Engineer: The target is a bacterial SCP2 domain-containing protein: MAEIFSKVAQGIVEHPEKVTQVNAVYLFKISGPEGGIFHINLKDNPQVTFEEGPADCVLEIKDRDFIKLYKGVLPGYKAALTGKLKIKGELILATKLSEVFFAAKKEE

The starting antibody Fv, with its heavy chain (HC) and light chain (LC) each numbered sequentially, is: VH: QVQLQQSGPGLVKPSQTLSLTCAISGDSITSGKNSWNWIRQSPSRGLEWLGRIYFDDSWKNDYALSVKSRITINPDTSKNQFSLQLNSVTPEDTAVYYCARARKGRFGPFPIWGQGTLVTVSS VL: DIQMTQSPSSLSASVGDRVTITCRASQTIKSNLAWYQQKPGKAPKLLIYAAAIYKSGVPSRFSGSGSGTDFTLTISSLQPEDFATYYCQQSESPYTFGQGTKVEIK

Predicted starting complex, target first:
């Protein structure tokens, strides 16, 4: 889990254009033993932190379900319909998640 | 705010038991969300993790191999505390001892530390 | 156990300098590396988790990078409050720490 978000954090340095392109703050609340809190600022203070903070889009999901969603095994619409993925705040920002995880997926 | 407050004697004679307590405020040891750790620091060995306890259906422990035969870490849920006992100490056990909180489960970082207690092992 | 080796053991620097500290693991730890700052008489203070994920309130001049076995902590413009000892710590297996890097005033 943390490795994915570490790659996102390092990708902010490598791909500063993604900050401008996304221009939003995300909070991931990932439950379970492999989970964590990941605050991804792609707006005014580009960085990833591991504590809660203000966000434009809040995503809540279990660790196992997040990995399935990240790898494409679990479609986002199905995760939302079955209650596995909860999205709060600006829902349209969830459509930008491929840009948020671009650097992490590039290294797979 | 979560705080860890340490207590215990700063001088222990060789062959005796080193005994320290860490009191938790702003969090509950029974929440089951965290691991409760002891770490020590000496000039010769630097920072050295000693062990942890955490609750997962029952109290579990993990001890560093270097001290596993001598260490015990216990919860005291009624006092919201946990303790360190290190048996048969030698002068090489002289260090500053810290308690620390991490997330339960896999090994995570230590965002919260106690203030530290210098323990000297000397005749 | 996974051994962590920091380099350099100490350095002297001036306010405003760029400082780079490295940490090498004896085997892959993926990205499971933390950085701590410690001032005399104080407990270590967590700066960075998972190589590059920051604790809230850590100044932007601190940056972490790396994966596998080689990791870097960089301070882009050293400030007076940054003179301290820095430790890395792996969390892929039971915790082990680097020996520390002391950053001193030139």
């Amino acid at each position: 889990m943390a490795e994915i978000f570490s790659k996102v954090a390092q990708g902010i340095v490598e791909h500063p254009e993604k900050v401008t392109q996304v221009n939003a703050v995300y909070l991931f609340k990932i439950s379970g033993p492999e989970g964590g809190i990941f605050h991804i600022n792609l707006k005014d203070n580009p960085q990833v932190t591991f504590e809660e903070g203000p966000a434009d889009c809040v995503l809540e999901i279990k660790d196992r379900d997040f990995i399935k969603l990240y790898k494409g095994v679990l479609p986002g619409y199905k995760a939302a319909l079955t209650g596995k993925l909860k999205i709060k705040g600006e829902l349209i920002l969830a459509t930008k998640l491929s840009e948020v995880f671009f650097a992490a997926k590039k290294e797979e | 705010q979560v705080q860890l407050q340490q207590s215990g004697p700063g001088l222990v004679k060789p062959s005796q038991t080193l005994s320290l307590t860490c009191a938790i405020s702003g969090d509950s040891i029974t929440s089951g969300k965290n691991s409760w750790n002891w770490i020590r620091q000496s000039p010769s060995r630097g920072l050295e993790w000693l062990g942890r306890i955490y609750f997962d259906d029952s109290w579990k422990n993990d001890y560093a191999l270097s001290v596993k035969s001598r260490i015990t870490i216990n919860p005291d849920t009624s006092k919201n505390q946990f303790s360190l006992q290190l048996n048969s100490v030698t002068p090489e056990d002289t260090a500053v001892y810290y308690c620390a909180r991490a997330r339960k489960g896999r090994f995570g970082p230590f965002p919260i530390w106690g203030q530290g207690t210098l323990v000297t092992v000397s005749s | 156990d996974i051994q962590m080796t920091q380099s350099p053991s100490s350095l002297s620097a001036s306010v405003g300098d760029r400082v780079t500290i490295t940490c090498r693991a004896s085997q892959t730890i993926k990205s499971n590396l933390a950085w701590y700052q410690q001032k005399p008489g104080k407990a270590p203070k967590l700066l960075i988790y998972a190589a590059a994920i920051y604790k809230s309130g850590v100044p932007s001049r601190f940056s972490g990078s790396g994966s596998g076995t080689d990791f870097t902590l960089t301070i882009s413009s050293l400030q007076p409050e940054d003179f301290a000892t820095y430790y890395c710590q792996q969390s892929e297996s039971p915790y082990t720490f680097g020996q520390g890097t002391k950053v001193e005033i030139k």

Analyst: All structures and binding outcomes here are computed, and none has been tested experimentally.

Engineer: What happens with HC R106->P plus LC S31->F, I53->E and S56->G?

Analyst: Predicted affinity is much lower, and the design cannot be placed reliably. In the start, which remains the incumbent, HC R106 forms a salt bridge with target E34, while LC S31 and S56 meet target E3 and E51. LC I53, in CDR-L2, nestles against target F5, S6, F38, V48, T49 and F50. A charge probably suits that largely hydrophobic patch poorly, though any of these changes could contribute.

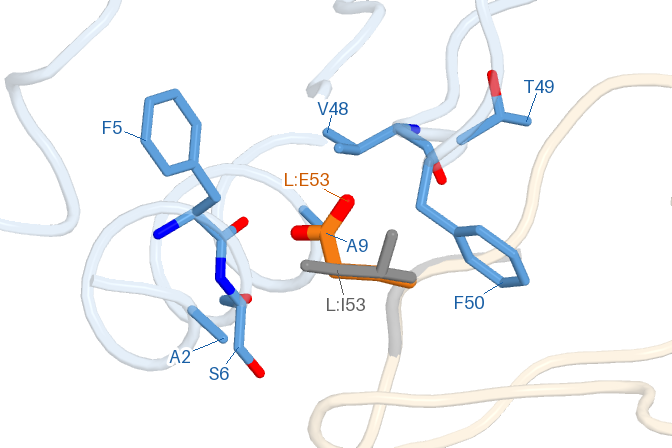
LC I53->E overlaid on the earlier pose near target F5, V48 and F50, with the old side chain gray, the new orange and target residues blue. These views use one predicted model apiece and draw its polar contacts as dashes; the text follows the consensus of the predictions, so the two can differ.

Engineer: And HC G105->R, in CDR-H3?

Analyst: Predicted affinity is about the same, so the incumbent stays. The glycine has no steady contact, and the arginine only grazes target P33, apparently too little to matter.

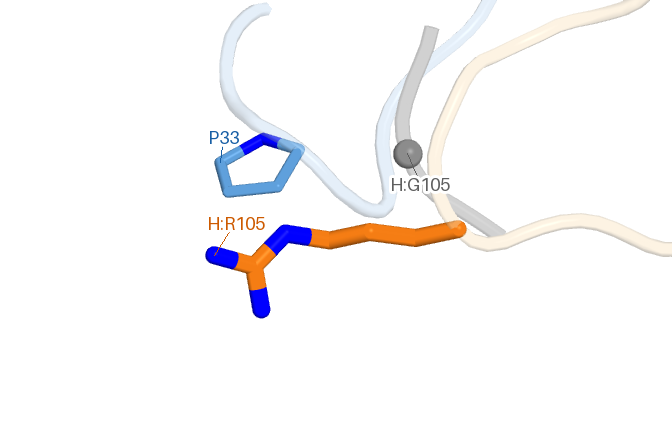
HC G105->R beside target P33.

Engineer: How about HC R106->G with LC S31->N, Y49->F and I53->L?

Analyst: This design has lower predicted affinity and no dependable pose. LC Y49, a framework residue, normally lies against target F50. Phenylalanine keeps its ring and leucine keeps the hydrophobicity of I53, but the branching shifts, and HC glycine cannot bridge to target E34. Their effects cannot be separated.

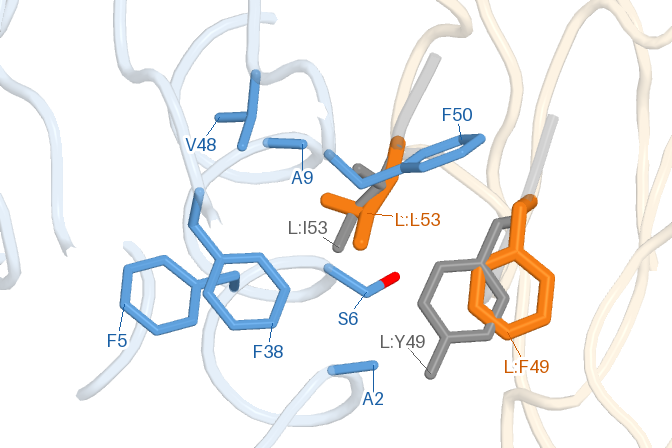
LC I53->L and Y49->F near target F5, F38, V48 and F50.

Engineer: What does HC R106->N do alone?

Analyst: It leaves predicted affinity essentially unchanged and is not kept. The salt bridge to target E34 gives way to a hydrogen bond, suggesting that a neutral donor can stand in for the positive charge.

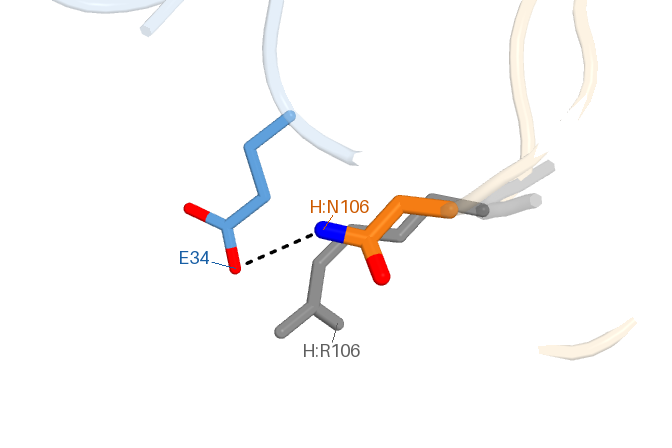
HC R106->N beside target E34.

Engineer: What about LC S31->D, A52->I, I53->T and S56->N?

Analyst: Predicted affinity falls far below the incumbent's, with no trustworthy pose. Aspartate could repel target E3, isoleucine adds bulk where LC A52 meets target Q10, and threonine offers less nonpolar surface than I53. Asparagine may also disturb the hydrogen bond to target E51. All are inferences from the old contacts.

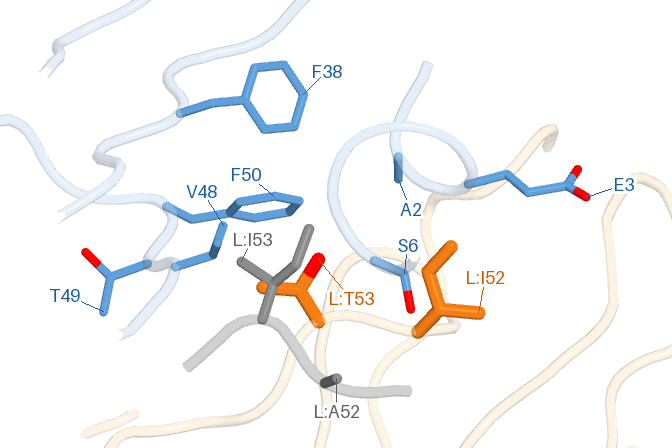
LC I53->T and A52->I near target S6, F38, V48 and F50.

Engineer: Suppose the changes are LC S31->R, A50->V, A52->K and S56->G.

Analyst: The predicted affinity is much lower, and the binding position is uncertain. LC A50 and A52 sit against the target's first helix, at A2 and Q10, where larger side chains may not fit. Glycine also removes the hydroxyl facing target E51. Any attraction between the new arginine and target E3 does not rescue the combination.

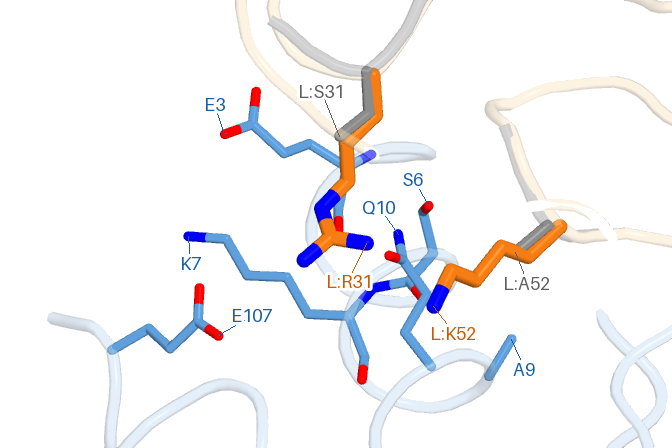
LC A52->K and S31->R overlaid on the earlier pose near target E3, S6 and Q10.

Engineer: What comes of LC Y54->P, in CDR-L2?

Analyst: Much lower predicted affinity, with no convincing pose. The backbone of LC Y54 hydrogen-bonds to the backbone of target V48 and F50, much as neighboring strands pair in a sheet. Proline lacks the amide hydrogen and restricts the chain's shape, so it probably breaks that pairing.

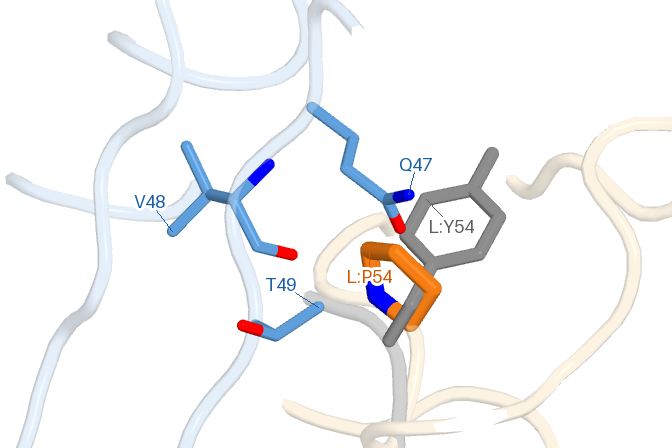
LC Y54->P overlaid on the earlier pose beside target Q47, V48 and T49.

Engineer: And HC N34->A and D57->G with LC K55->R and P94->G?

Analyst: Predicted affinity holds about level, so the start is still the incumbent. LC R55 does what the lysine did, resting on target F50 and pairing with E51. The other changed positions make no steady contact before or after. HC R103 gains a hydrogen bond to the backbone of target P33, without evident benefit.

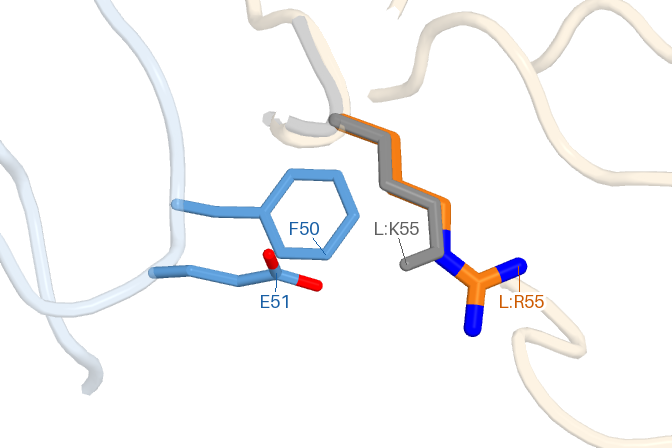
LC K55->R beside target F50 and E51.

Engineer: How does HC R106->V fare?

Analyst: Its predicted affinity is lower, and its pose is unreliable. Valine can form neither arginine's salt bridge nor asparagine's hydrogen bond with target E34. A polar group may be preferred here, though valine's branching could also alter the loop.

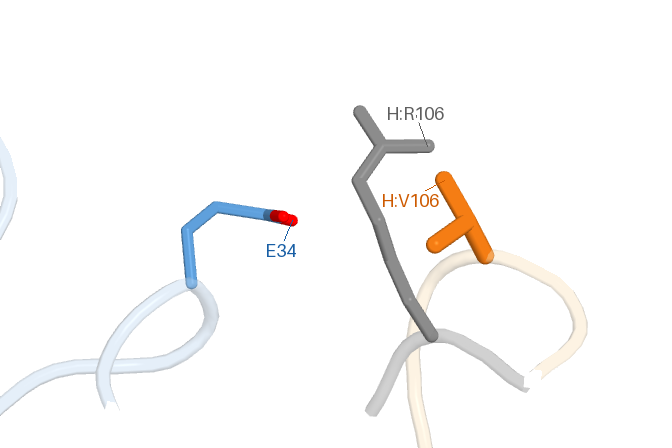
HC R106->V beside target E34.

Engineer: What about LC A50->V by itself?

Analyst: That gives much lower predicted affinity and no credible pose. The alanine touches target A2 while its backbone hydrogen-bonds to target S6. So close to the helix, there seems to be no room for valine's extra methyl groups. This change alone could account for the drop in the earlier combination containing it.

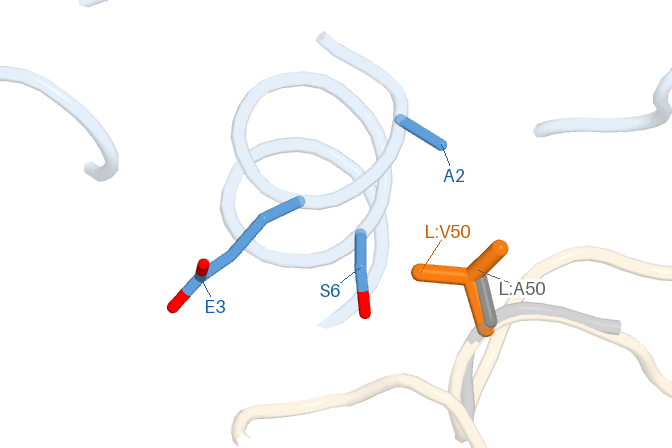
LC A50->V near target A2, E3 and S6.

Engineer: Now take LC S31->F, A51->Y, I53->Y and K55->S.

Analyst: Predicted affinity is far lower, and the design finds no clear position. LC A51 only brushes target S6 and Q10, but a tyrosine there may crowd the helix, as another may overfill the site of I53. Serine also gives up the salt bridge to target E51. No single cause stands out.

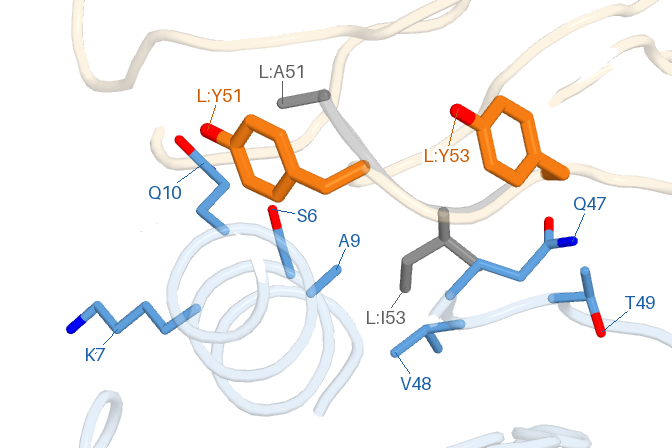
LC I53->Y and A51->Y overlaid on the earlier pose near target S6, Q10 and V48.

Engineer: What does LC K55->R do on its own?

Analyst: Predicted affinity is higher, and this becomes the incumbent. Arginine keeps the contact with target F50 and the salt bridge to E51, while LC S31 gains a backbone hydrogen bond to target E3. The flat guanidinium group may suit an aromatic ring and a carboxylate better than lysine's amine does. Its companion changes may have masked the benefit earlier.

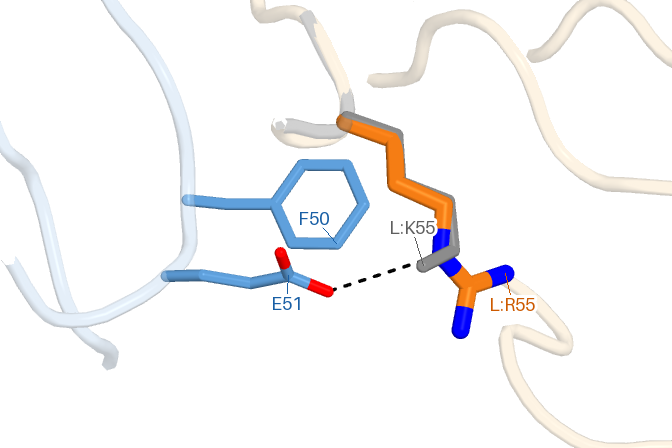
LC K55->R with target F50 and E51.

Engineer: Building on that, what about HC F107->L?

Analyst: There is no real shift in predicted affinity, so F107 stays. Leucine reaches target A2, where phenylalanine had no steady contact, but HC R106 stops packing against target E34. The gain and loss may cancel.

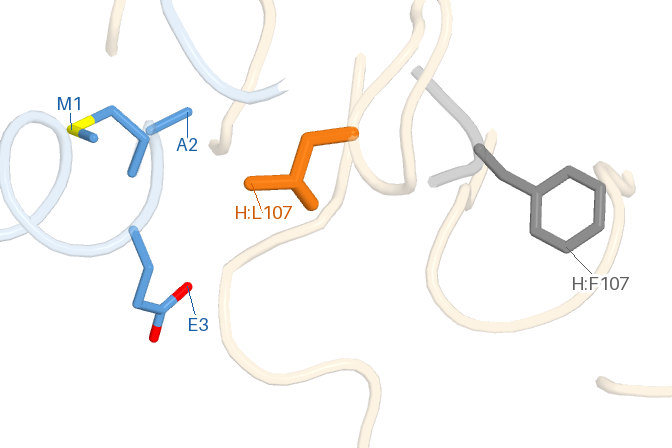
HC F107->L near target M1, A2 and E3, with the old binder overlaid on the new pose.

Engineer: And HC R103->K and G105->R with LC K30->S and S31->V?

Analyst: This design has higher predicted affinity and takes over as the incumbent. In CDR-L1, S30 hydrogen-bonds to target E3, which the lysine hardly reached. LC V31 trades the backbone hydrogen bond to E3 for packing against target E3 and S6. HC K103 loses the arginine's bond to the backbone of target G32, and HC R105 just skims P33. The closer helix contact is a plausible cause, especially as G105->R was neutral alone, but neither LC change is isolated.

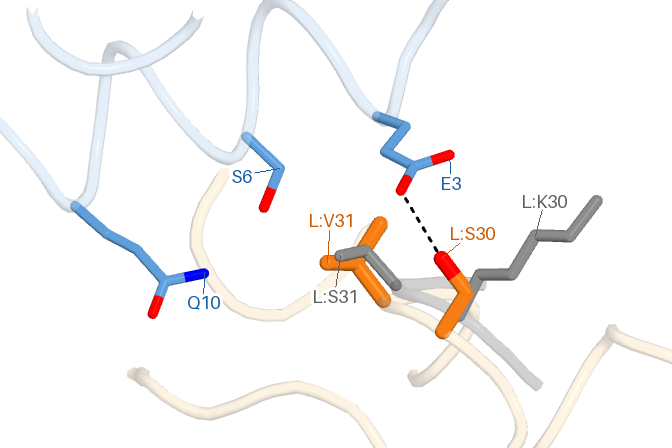
LC S31->V and K30->S near target E3, S6 and Q10.

Engineer: What follows from HC R105->S with LC S30->N, Y49->M and I53->Y?

Analyst: Predicted affinity is much lower, no pose is dependable, and the incumbent stands. Methionine removes the ring lying against target A2 and F50, tyrosine may be too large for the hydrophobic patch, and asparagine may disturb the bond to target E3. HC R105 has little contact to lose, so the LC changes are likelier causes.

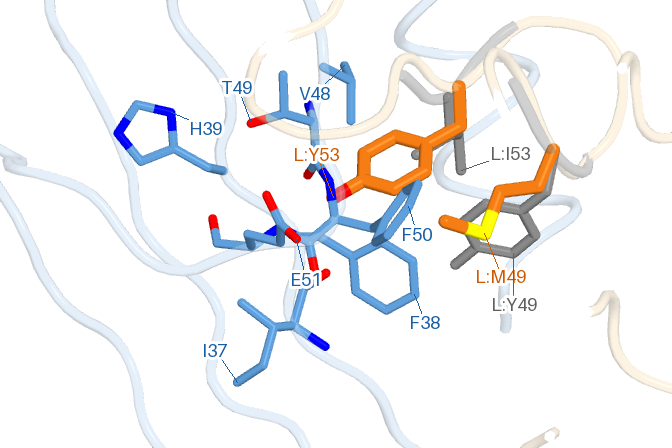
LC I53->Y and Y49->M overlaid on the earlier pose near target F38, V48 and F50.

Engineer: Which design is best overall?

Analyst: The one carrying HC R103->K and G105->R with LC K30->S, S31->V and K55->R. Its predicted affinity is much higher than the start's, although its modelled interface is only moderately certain.

Its sequence is: VH: QVQLQQSGPGLVKPSQTLSLTCAISGDSITSGKNSWNWIRQSPSRGLEWLGRIYFDDSWKNDYALSVKSRITINPDTSKNQFSLQLNSVTPEDTAVYYCARAKKRRFGPFPIWGQGTLVTVSS VL: DIQMTQSPSSLSASVGDRVTITCRASQTISVNLAWYQQKPGKAPKLLIYAAAIYRSGVPSRFSGSGSGTDFTLTISSLQPEDFATYYCQQSESPYTFGQGTKVEIK

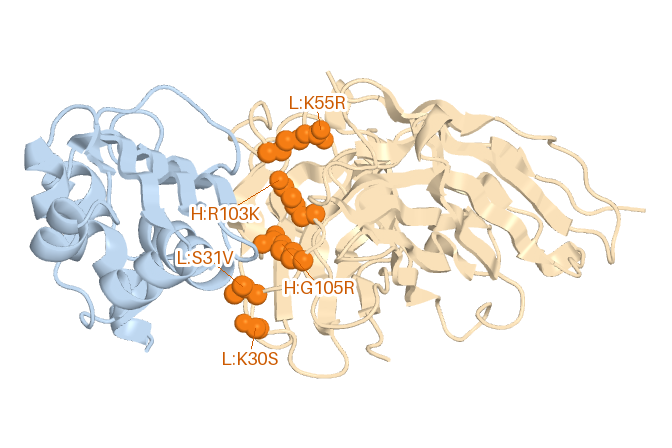
The final complex, with the target pale blue, the binder pale orange and side chains differing from the start as orange spheres.

Engineer: So what does this target want from a binder?

Analyst: The predictions favor an LC interface centered on CDR-L2, spanning the first helix and the stretch from target V48 to E51. Keep LC A50 small against the helix, and probably A52 too. Keep isoleucine at LC 53 for the hydrophobic patch: every design replacing it has lower predicted affinity, though always alongside other changes. LC 54 needs a backbone able to pair with target V48 and F50.

Around target F50, the favored design has LC L46, aromatic Y49 and arginine at 55, whose salt bridge does not persist in the final model. LC S56 supplies hydrogen bonds to target E51. Along the helix, a small donor at LC 30 and valine at 31 work together near target E3, while the LC G66 backbone bonds to target Q10.

The HC makes no steady contact in the final model, though arginine or asparagine at 106 fares better than valine. Above all, the predictions argue against added bulk at LC 50 and proline at LC 54.